# Side-chain recognition between a minibinder and a bacterial PDZ domain

The target is a bacterial PDZ domain-containing protein.

Target sequence: MAIAVDKLSAKPEFTKIVAQSNEGKSMGSVKVYVGTIPDYSYSGSGMKISGVKEGGPAEKGGLKAEDIIIKFGENEVKDIYGYMYAMSGYKPGDEVVVIVLRNNEEVPLNITLGSR

Starting minibinder sequence: DSSEDEYLERVFKRLLRRAREISPELAEFFEFIFFQIRGGPSDEETRKYFREFLRYARRLLAAQ

Predicted structure:
Amino acid sequence: MAIAVDKLSAKPEFTKIVAQSNEGKSMGSVKVYVGTIPDYSYSGSGMKISGVKEGGPAEKGGLKAEDIIIKFGENEVKDIYGYMYAMSGYKPGDEVVVIVLRNNEEVPLNITLGSR
Amino acid sequence: DSSEDEYLERVFKRLLRRAREISPELAEFFEFIFFQIRGGPSDEETRKYFREFLRYARRLLAAQ
């Protein structure tokens, strides 16, 4: 059983945290496209990506396979779910600074968010 | 191959229905990943990412 599965499905705190924060985190009505593909086997802090969609915002902004996303705009990213919720504060067309760990260094990247 | 795309989407819809039965948060998560995969062209790279996601989604649902 992968550790990411345990974090997502077996953690009662996850469900309580999401329920408690609903009122302050209105769902954006328009979905944001970045084109990042998670590495589902990664179990550390952040969200490691296994790839990026060709021609998408992630590729254009310089995200690469094996990057570990640790910050999305003003939000720290500690897991794949945190990455999802960080995006809910944005809209297509926004520019955002995404910080990744790459070769043991923090690398800031400018990403223009998409709509597909 | 459009017939494989249709098959994969049927599988996704079935897994999404199971996720909804568990929690709205899990369903939202499945929809989020699907949205990131389906952007851009519908090509073999996209199908590979989609198959990988569906395998992960099945394992996640089985751990419930």

All structures and outcomes here are computed rather than measured, and each change in binding reflects how a prediction model rates that variant's interface.

## Contacts along the second and third helices

The first trial changes Y to D at position 49, in the binder's third helix, where the tyrosine lies against target I37 and K53. The mutation is computed to be unfavorable. D49 still reaches I37 and forms a salt bridge with K53, but binder G39 loses its backbone hydrogen bond to that lysine, and binder I33 leaves target P38. An exposed ion pair is probably poor compensation for a ring that supports the lysine's long side chain.

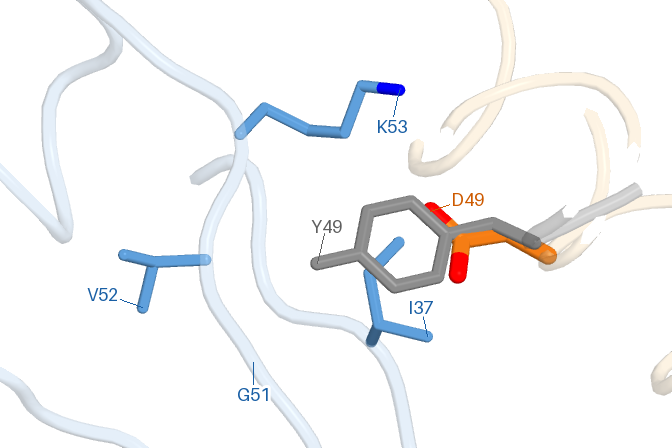
Y to D at position 49 beside target I37, G51, V52 and K53, with the old side chain gray, the new one orange and target residues blue. Throughout, dashed lines are the polar contacts of just the one model drawn; the description keeps to bonds found in a majority of the models.

The next trial combines F to I at position 29 with F to Y at position 53. Binder F29, in the second helix, meets target L8, I80, Y81 and M84, while F53, in the third, rests on target Y40. The pair scores far below the incumbent, which is still the starting design. Y53 stays with Y40, I29 loses L8, and binder F35 and Q36 give up contacts with target V32. Isoleucine's branch near the backbone may fit badly, though the added hydroxyl at position 53 could also be responsible.

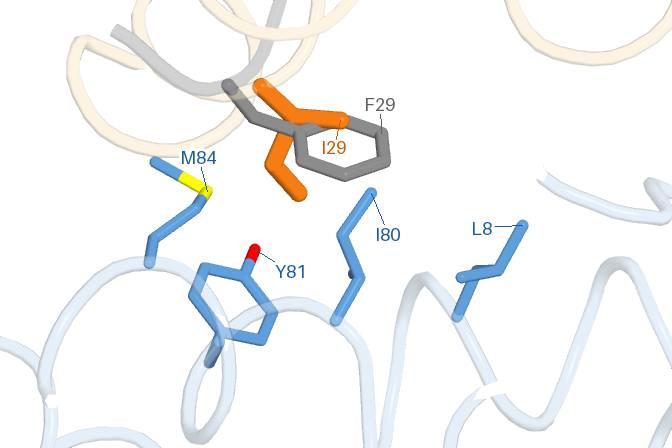
F to I at position 29, with target L8, I80, Y81 and M84.

L to R at position 26 comes with Q to E at position 64. Binder L26, in the second helix, has no consistent partner on the target, and the terminal Q64 only grazes target S9. This variant scores below the incumbent. Neither new residue engages the target, and binder E25 loses target V18. The contacts offer little explanation.

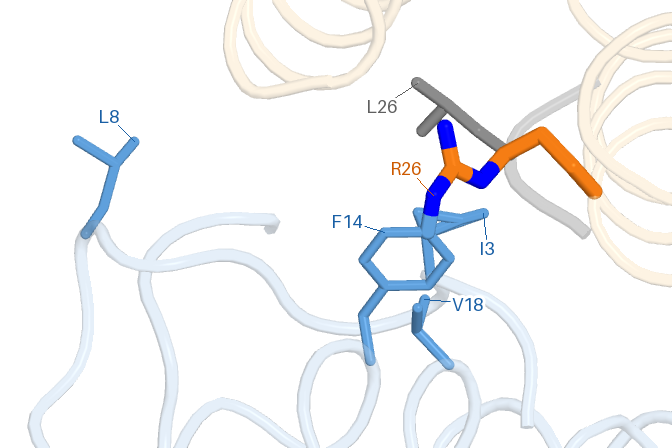
L to R at position 26, with target I3, L8, F14 and V18.

Another trial joins F to G at position 35 with Y to D at position 49. Binder F35, in the second helix, covers target K31, V32, Y33 and R116, and Y49 lies against target I37 and K53. The combination is computed to be unfavorable. G35 only brushes Y33 and R116, and although D49 pairs with K53, binder I37 and G39 lose their backbone bonds to it. Glycine removes a broad nonpolar surface, but its cost is uncertain because D49 is unfavorable alone.

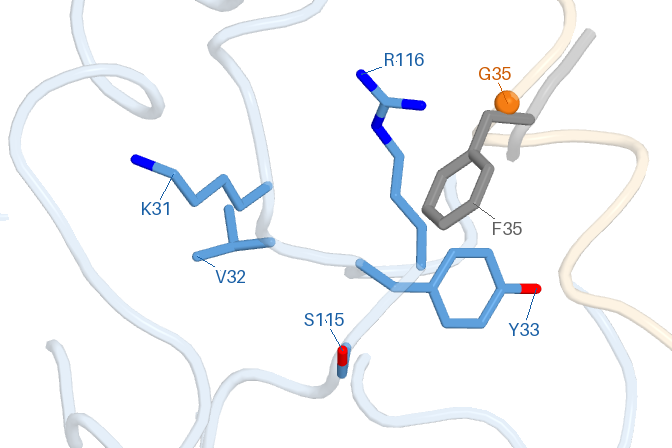
F to G at position 35, with target K31, V32, Y33, S115 and R116.

E to A at position 28 shortens a second-helix side chain that lightly touches target M27, M84 and Y85. It scores level with the incumbent and is not kept. A28 retains only a faint contact with M84, which suggests that the glutamate adds little.

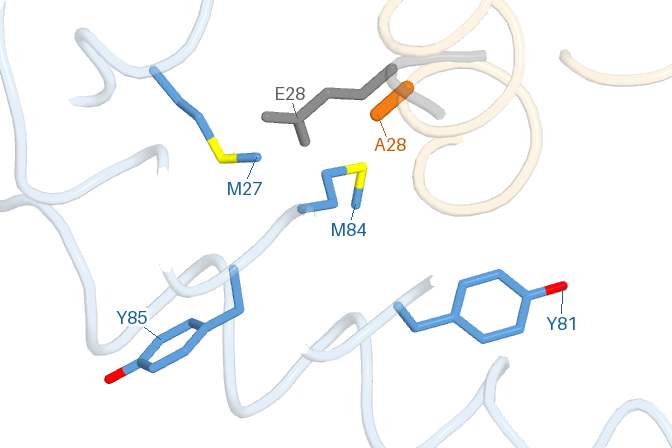
E to A at position 28, with target M27, Y81, M84 and Y85.

## The connecting loop and the faces on either side

G to M at position 39 is tried with F to M at position 53. Binder G39, in the loop between the second and third helices, hydrogen-bonds through its backbone to target K53, and F53 contacts target Y40. The result is computed to be strongly unfavorable. The model cannot place the binder reliably, so no new contacts can be read. The loop may need glycine's conformational freedom, but the two mutations are not separated.

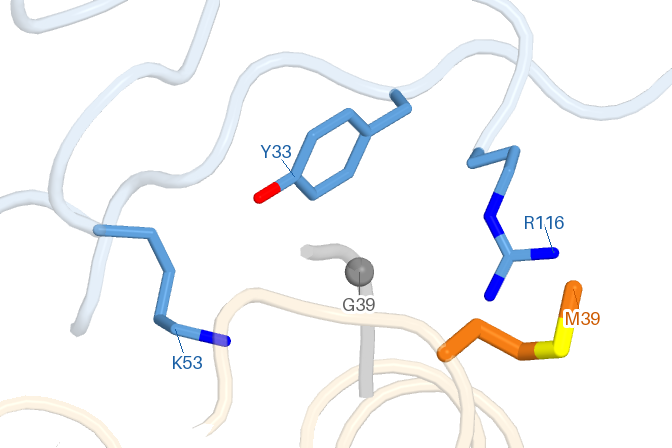
G to M at position 39, overlaid on the earlier design's pose, with target Y33, K53 and R116.

I to H at position 33 replaces a second-helix residue that sits against target P38. The variant scores below the incumbent. H33 reaches both P38 and I80, but the binder shifts, taking its F35 off target K31 and V32 and its Y49 off target K53. A polar ring seems to suit this nonpolar spot less well than isoleucine.

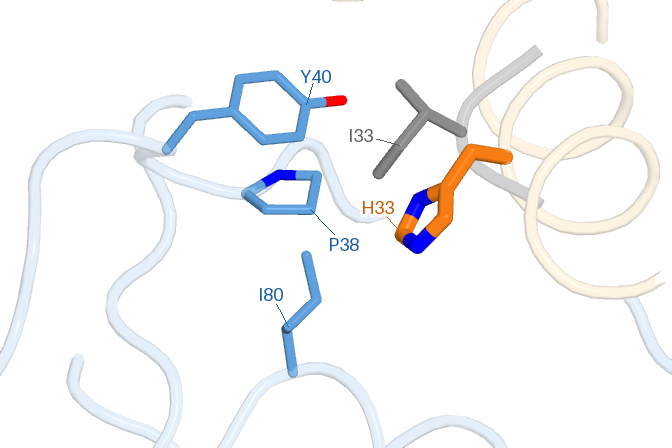
I to H at position 33, with target P38, Y40 and I80.

Next comes Q to V at position 36. This second-helix glutamine hydrogen-bonds to the backbone of target V32, V34 and G35 and leans on Y33. Valine scores far below the incumbent, and the predicted placement becomes unreliable. Its short, nonpolar side chain cannot make hydrogen bonds, so it probably leaves the target loop's backbone without a partner.

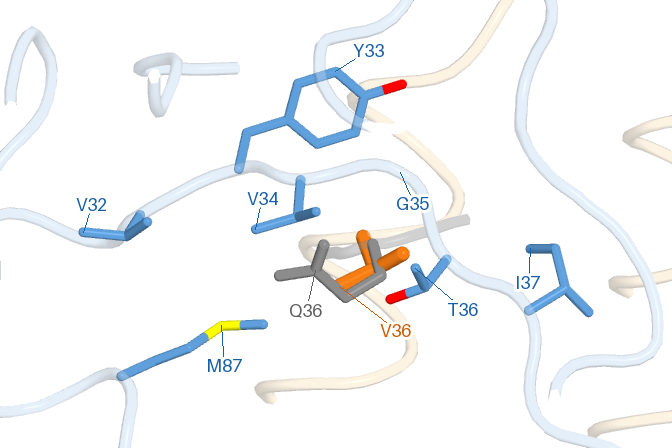
Q to V at position 36, overlaid on the earlier design's pose, with target V32 through I37 and M87.

Y to D at position 49 now accompanies Y to W at position 56. Both tyrosines belong to the third helix, Y49 meeting target I37 and K53 and Y56 meeting target Y40. Together the mutations are computed to be strongly unfavorable. W56 keeps Y40, while D49 again gains its salt bridge as binder G39 loses its bond to K53. The drop exceeds that of D49 alone, so the bulkier tryptophan likely adds a penalty in this setting.

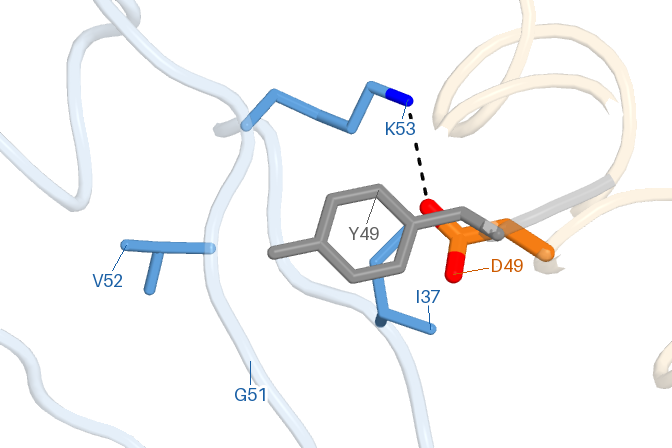
Y to D at position 49, with target I37, G51, V52 and K53.

## The target helix and the edges of the site

F to L at position 29 is tested alone, at the binder residue that contacts target L8, I80, Y81 and M84. It is computed to be favorable, and this variant becomes the incumbent. L29 touches only I80 and Y81, and binder I33 moves from target P38 to Y40. A smaller nonpolar side chain may let the second helix settle more comfortably. Size cannot be the whole story, since the variant containing isoleucine here fared much worse, perhaps through its different branching or its companion mutation.

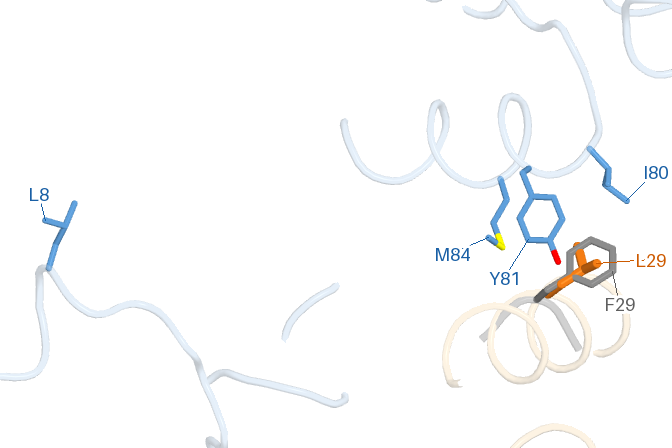
F to L at position 29, with target L8, I80, Y81 and M84.

On this background, R to K at position 59 alters a third-helix residue that just reaches target Y40. The mutation is computed to be neutral and is not adopted. K59 keeps the positive charge but has no lasting target contact, so the arginine's light touch appears dispensable.

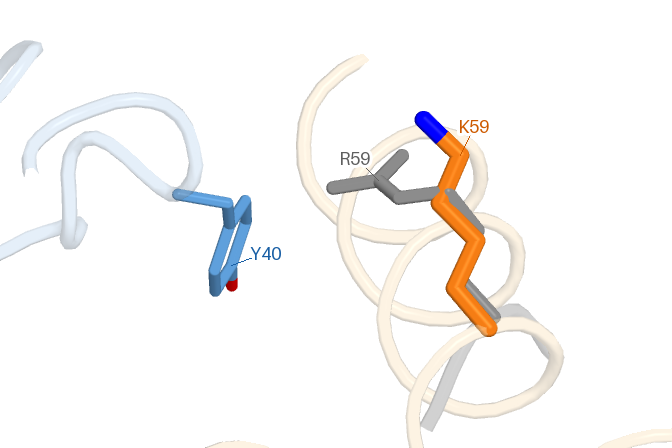
R to K at position 59, with target Y40.

E to H at position 25 is paired with L to I at position 26. In the incumbent, these second-helix residues both skim target Y81, and E25 also skims Y85. The variant scores about the same, and the incumbent stays. H25 and I26 each remain in slight contact with Y81, consistent with a tolerant edge of the interface.

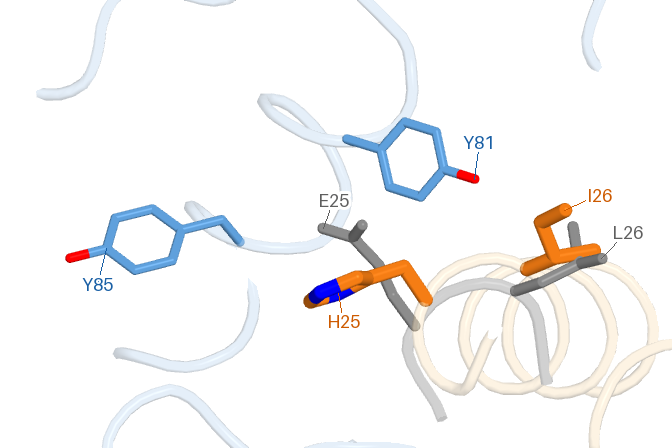
E to H at position 25 and L to I at position 26, with target Y81 and Y85.

The following trial makes E to A at position 28 together with D to N at position 43. Binder E28 now rests against target M84, and D43, in the connecting loop, lies near the like charge of target E54. The pair scores above the incumbent, and both mutations join L29 in the new one. A28 keeps M84, N43 lightly touches E54, and binder E31 gains a salt bridge to target K31, while binder F35 lets go of target R116. Relief of charge repulsion is a plausible reason. However, N43 is never tested alone, and A28 was neutral on a different background, so neither can take sole credit.

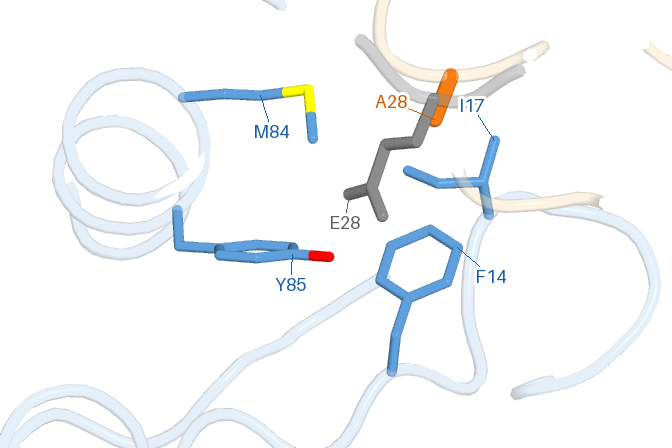
E to A at position 28, with target F14, I17, M84 and Y85.

F to A at position 53 removes a binder ring that lies against target Y40. The change is computed to be neutral and is not carried forward. A53 still contacts Y40, and binder P41 picks up target E54. The ring seems unnecessary here, which casts suspicion on I29 and M39 in the earlier pairs without settling either case.

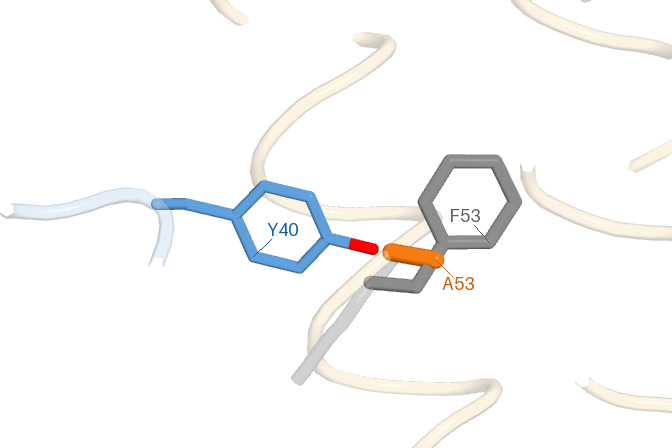
F to A at position 53, with target Y40.

E to R at position 25 reverses the charge of a binder residue that now contacts target F14 and Y81 and hydrogen-bonds to Y85. Arginine scores on a par with the incumbent, which is retained. R25 keeps only Y81, and the salt bridge from binder E31 to target K31 disappears. Neither lost polar interaction appears to carry much weight.

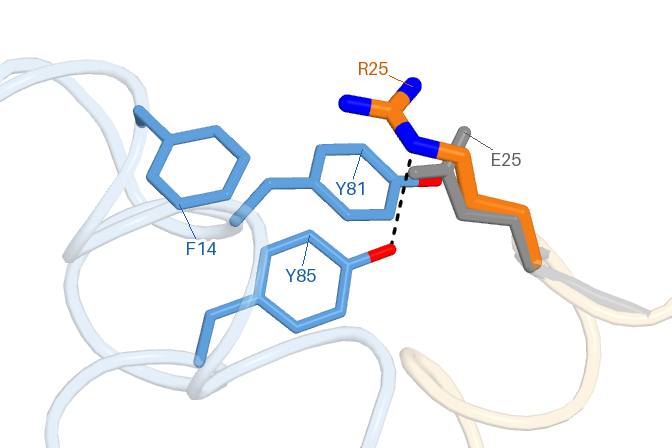
E to R at position 25, with target F14, Y81 and Y85.

## The cleft between the target's helix and loop

F to M at position 32 changes a second-helix residue seated against target Y83, M84 and M87. The score is essentially unchanged, and the phenylalanine stays. M32 loses Y83 but holds both methionines, so this surface apparently does not demand an aromatic partner.

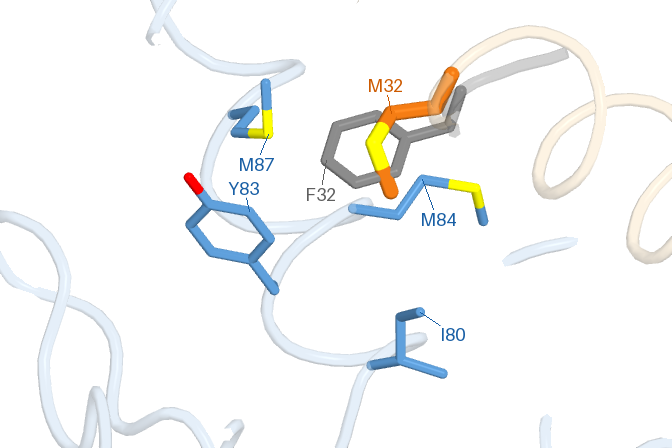
F to M at position 32, with target I80, Y83, M84 and M87.

F to S at position 32 is then combined with E to A at position 45. Binder F32 has the same partners as before, and E45, in the third helix, is marginally in touch with target E54. The pair is computed to be neutral and is set aside. S32 retains only M84, A45 has no regular target contact, and binder Q36 now reaches target M87. Either position 32 matters less than its contacts imply, or removing an acid near E54 offsets the loss.

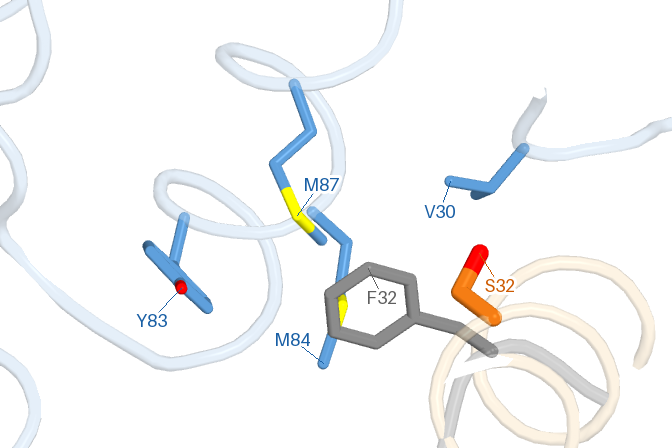
F to S at position 32, with target V30, Y83, M84 and M87.

Q to E at position 36 puts a charge on the binder side chain that bonds to the backbone of target V32, V34 and G35. It scores about even with the incumbent and does not replace it. E36 bonds to the backbone of V34, G35 and T36 and to the T36 side chain, while its own backbone bonds to Y33. Binder F35 trades target K31 and V32 for R116. Glutamate has glutamine's reach and can accept hydrogen bonds from backbone NH groups, which may explain why it serves where valine does not.

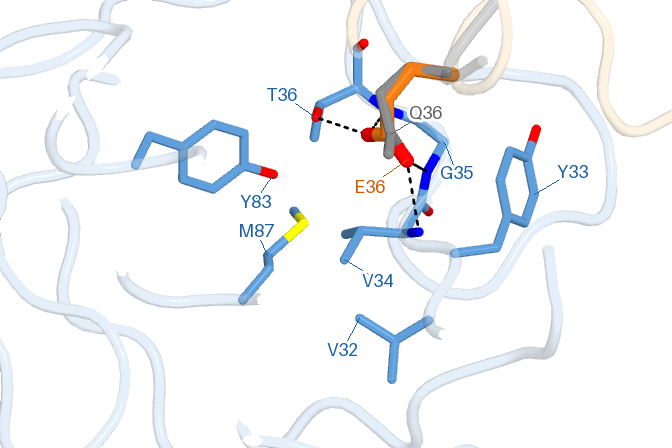
Q to E at position 36, with target V32 through T36, Y83 and M87.

Q to N at position 36 is tried with Y to W at position 49. Binder Q36 holds the backbone of target V32, V34 and G35, and Y49 lies against target I37 and K53. This combination is computed to be unfavorable. N36 bonds only to G35 and T36, W49 adds target V52, and binder F35 again moves from K31 and V32 to R116. That move also occurs with the neutral E36, so asparagine's shorter reach or tryptophan's bulk is the likelier cause.

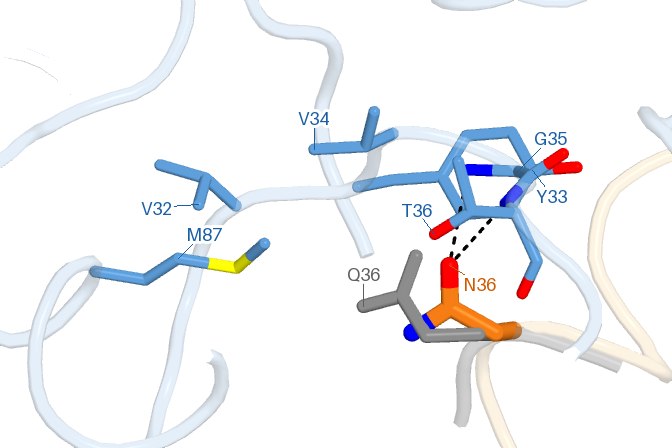
Q to N at position 36, with target V32 through T36 and M87.

## The complex as a whole

The best design overall carries E to A at position 28, F to L at position 29 and D to N at position 43. It scores above the starting design, and its interface is predicted with confidence.

Final sequence: DSSEDEYLERVFKRLLRRAREISPELAALFEFIFFQIRGGPSNEETRKYFREFLRYARRLLAAQ

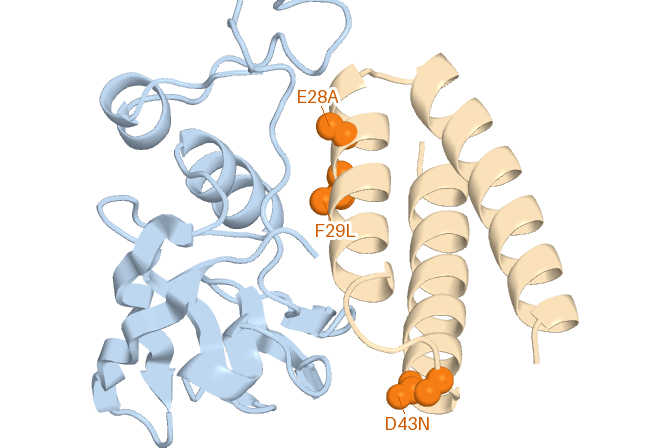
The final complex, with the target pale blue, the binder pale orange and the side chains that differ from the start as orange spheres.

The predictions favor a long polar side chain at binder position 36, glutamine or glutamate, that can hydrogen-bond to the backbone of the target loop around V34 and G35. They favor leucine at position 29 against target I80 and Y81, isoleucine over histidine at position 33, and tyrosine at position 49 against target I37 and K53. On evidence from paired mutations only, they also support keeping F35 over the target loop, G39 near target K53 and Y56 against target Y40, and having a neutral residue at position 43 near target E54. Positions 25, 28, 32, 53 and 59 tolerate at least some substitution.

The changes to avoid, by the same predictions, are a short nonpolar residue at position 36, a polar ring at position 33, and an aspartate that exchanges the ring at position 49 for a salt bridge.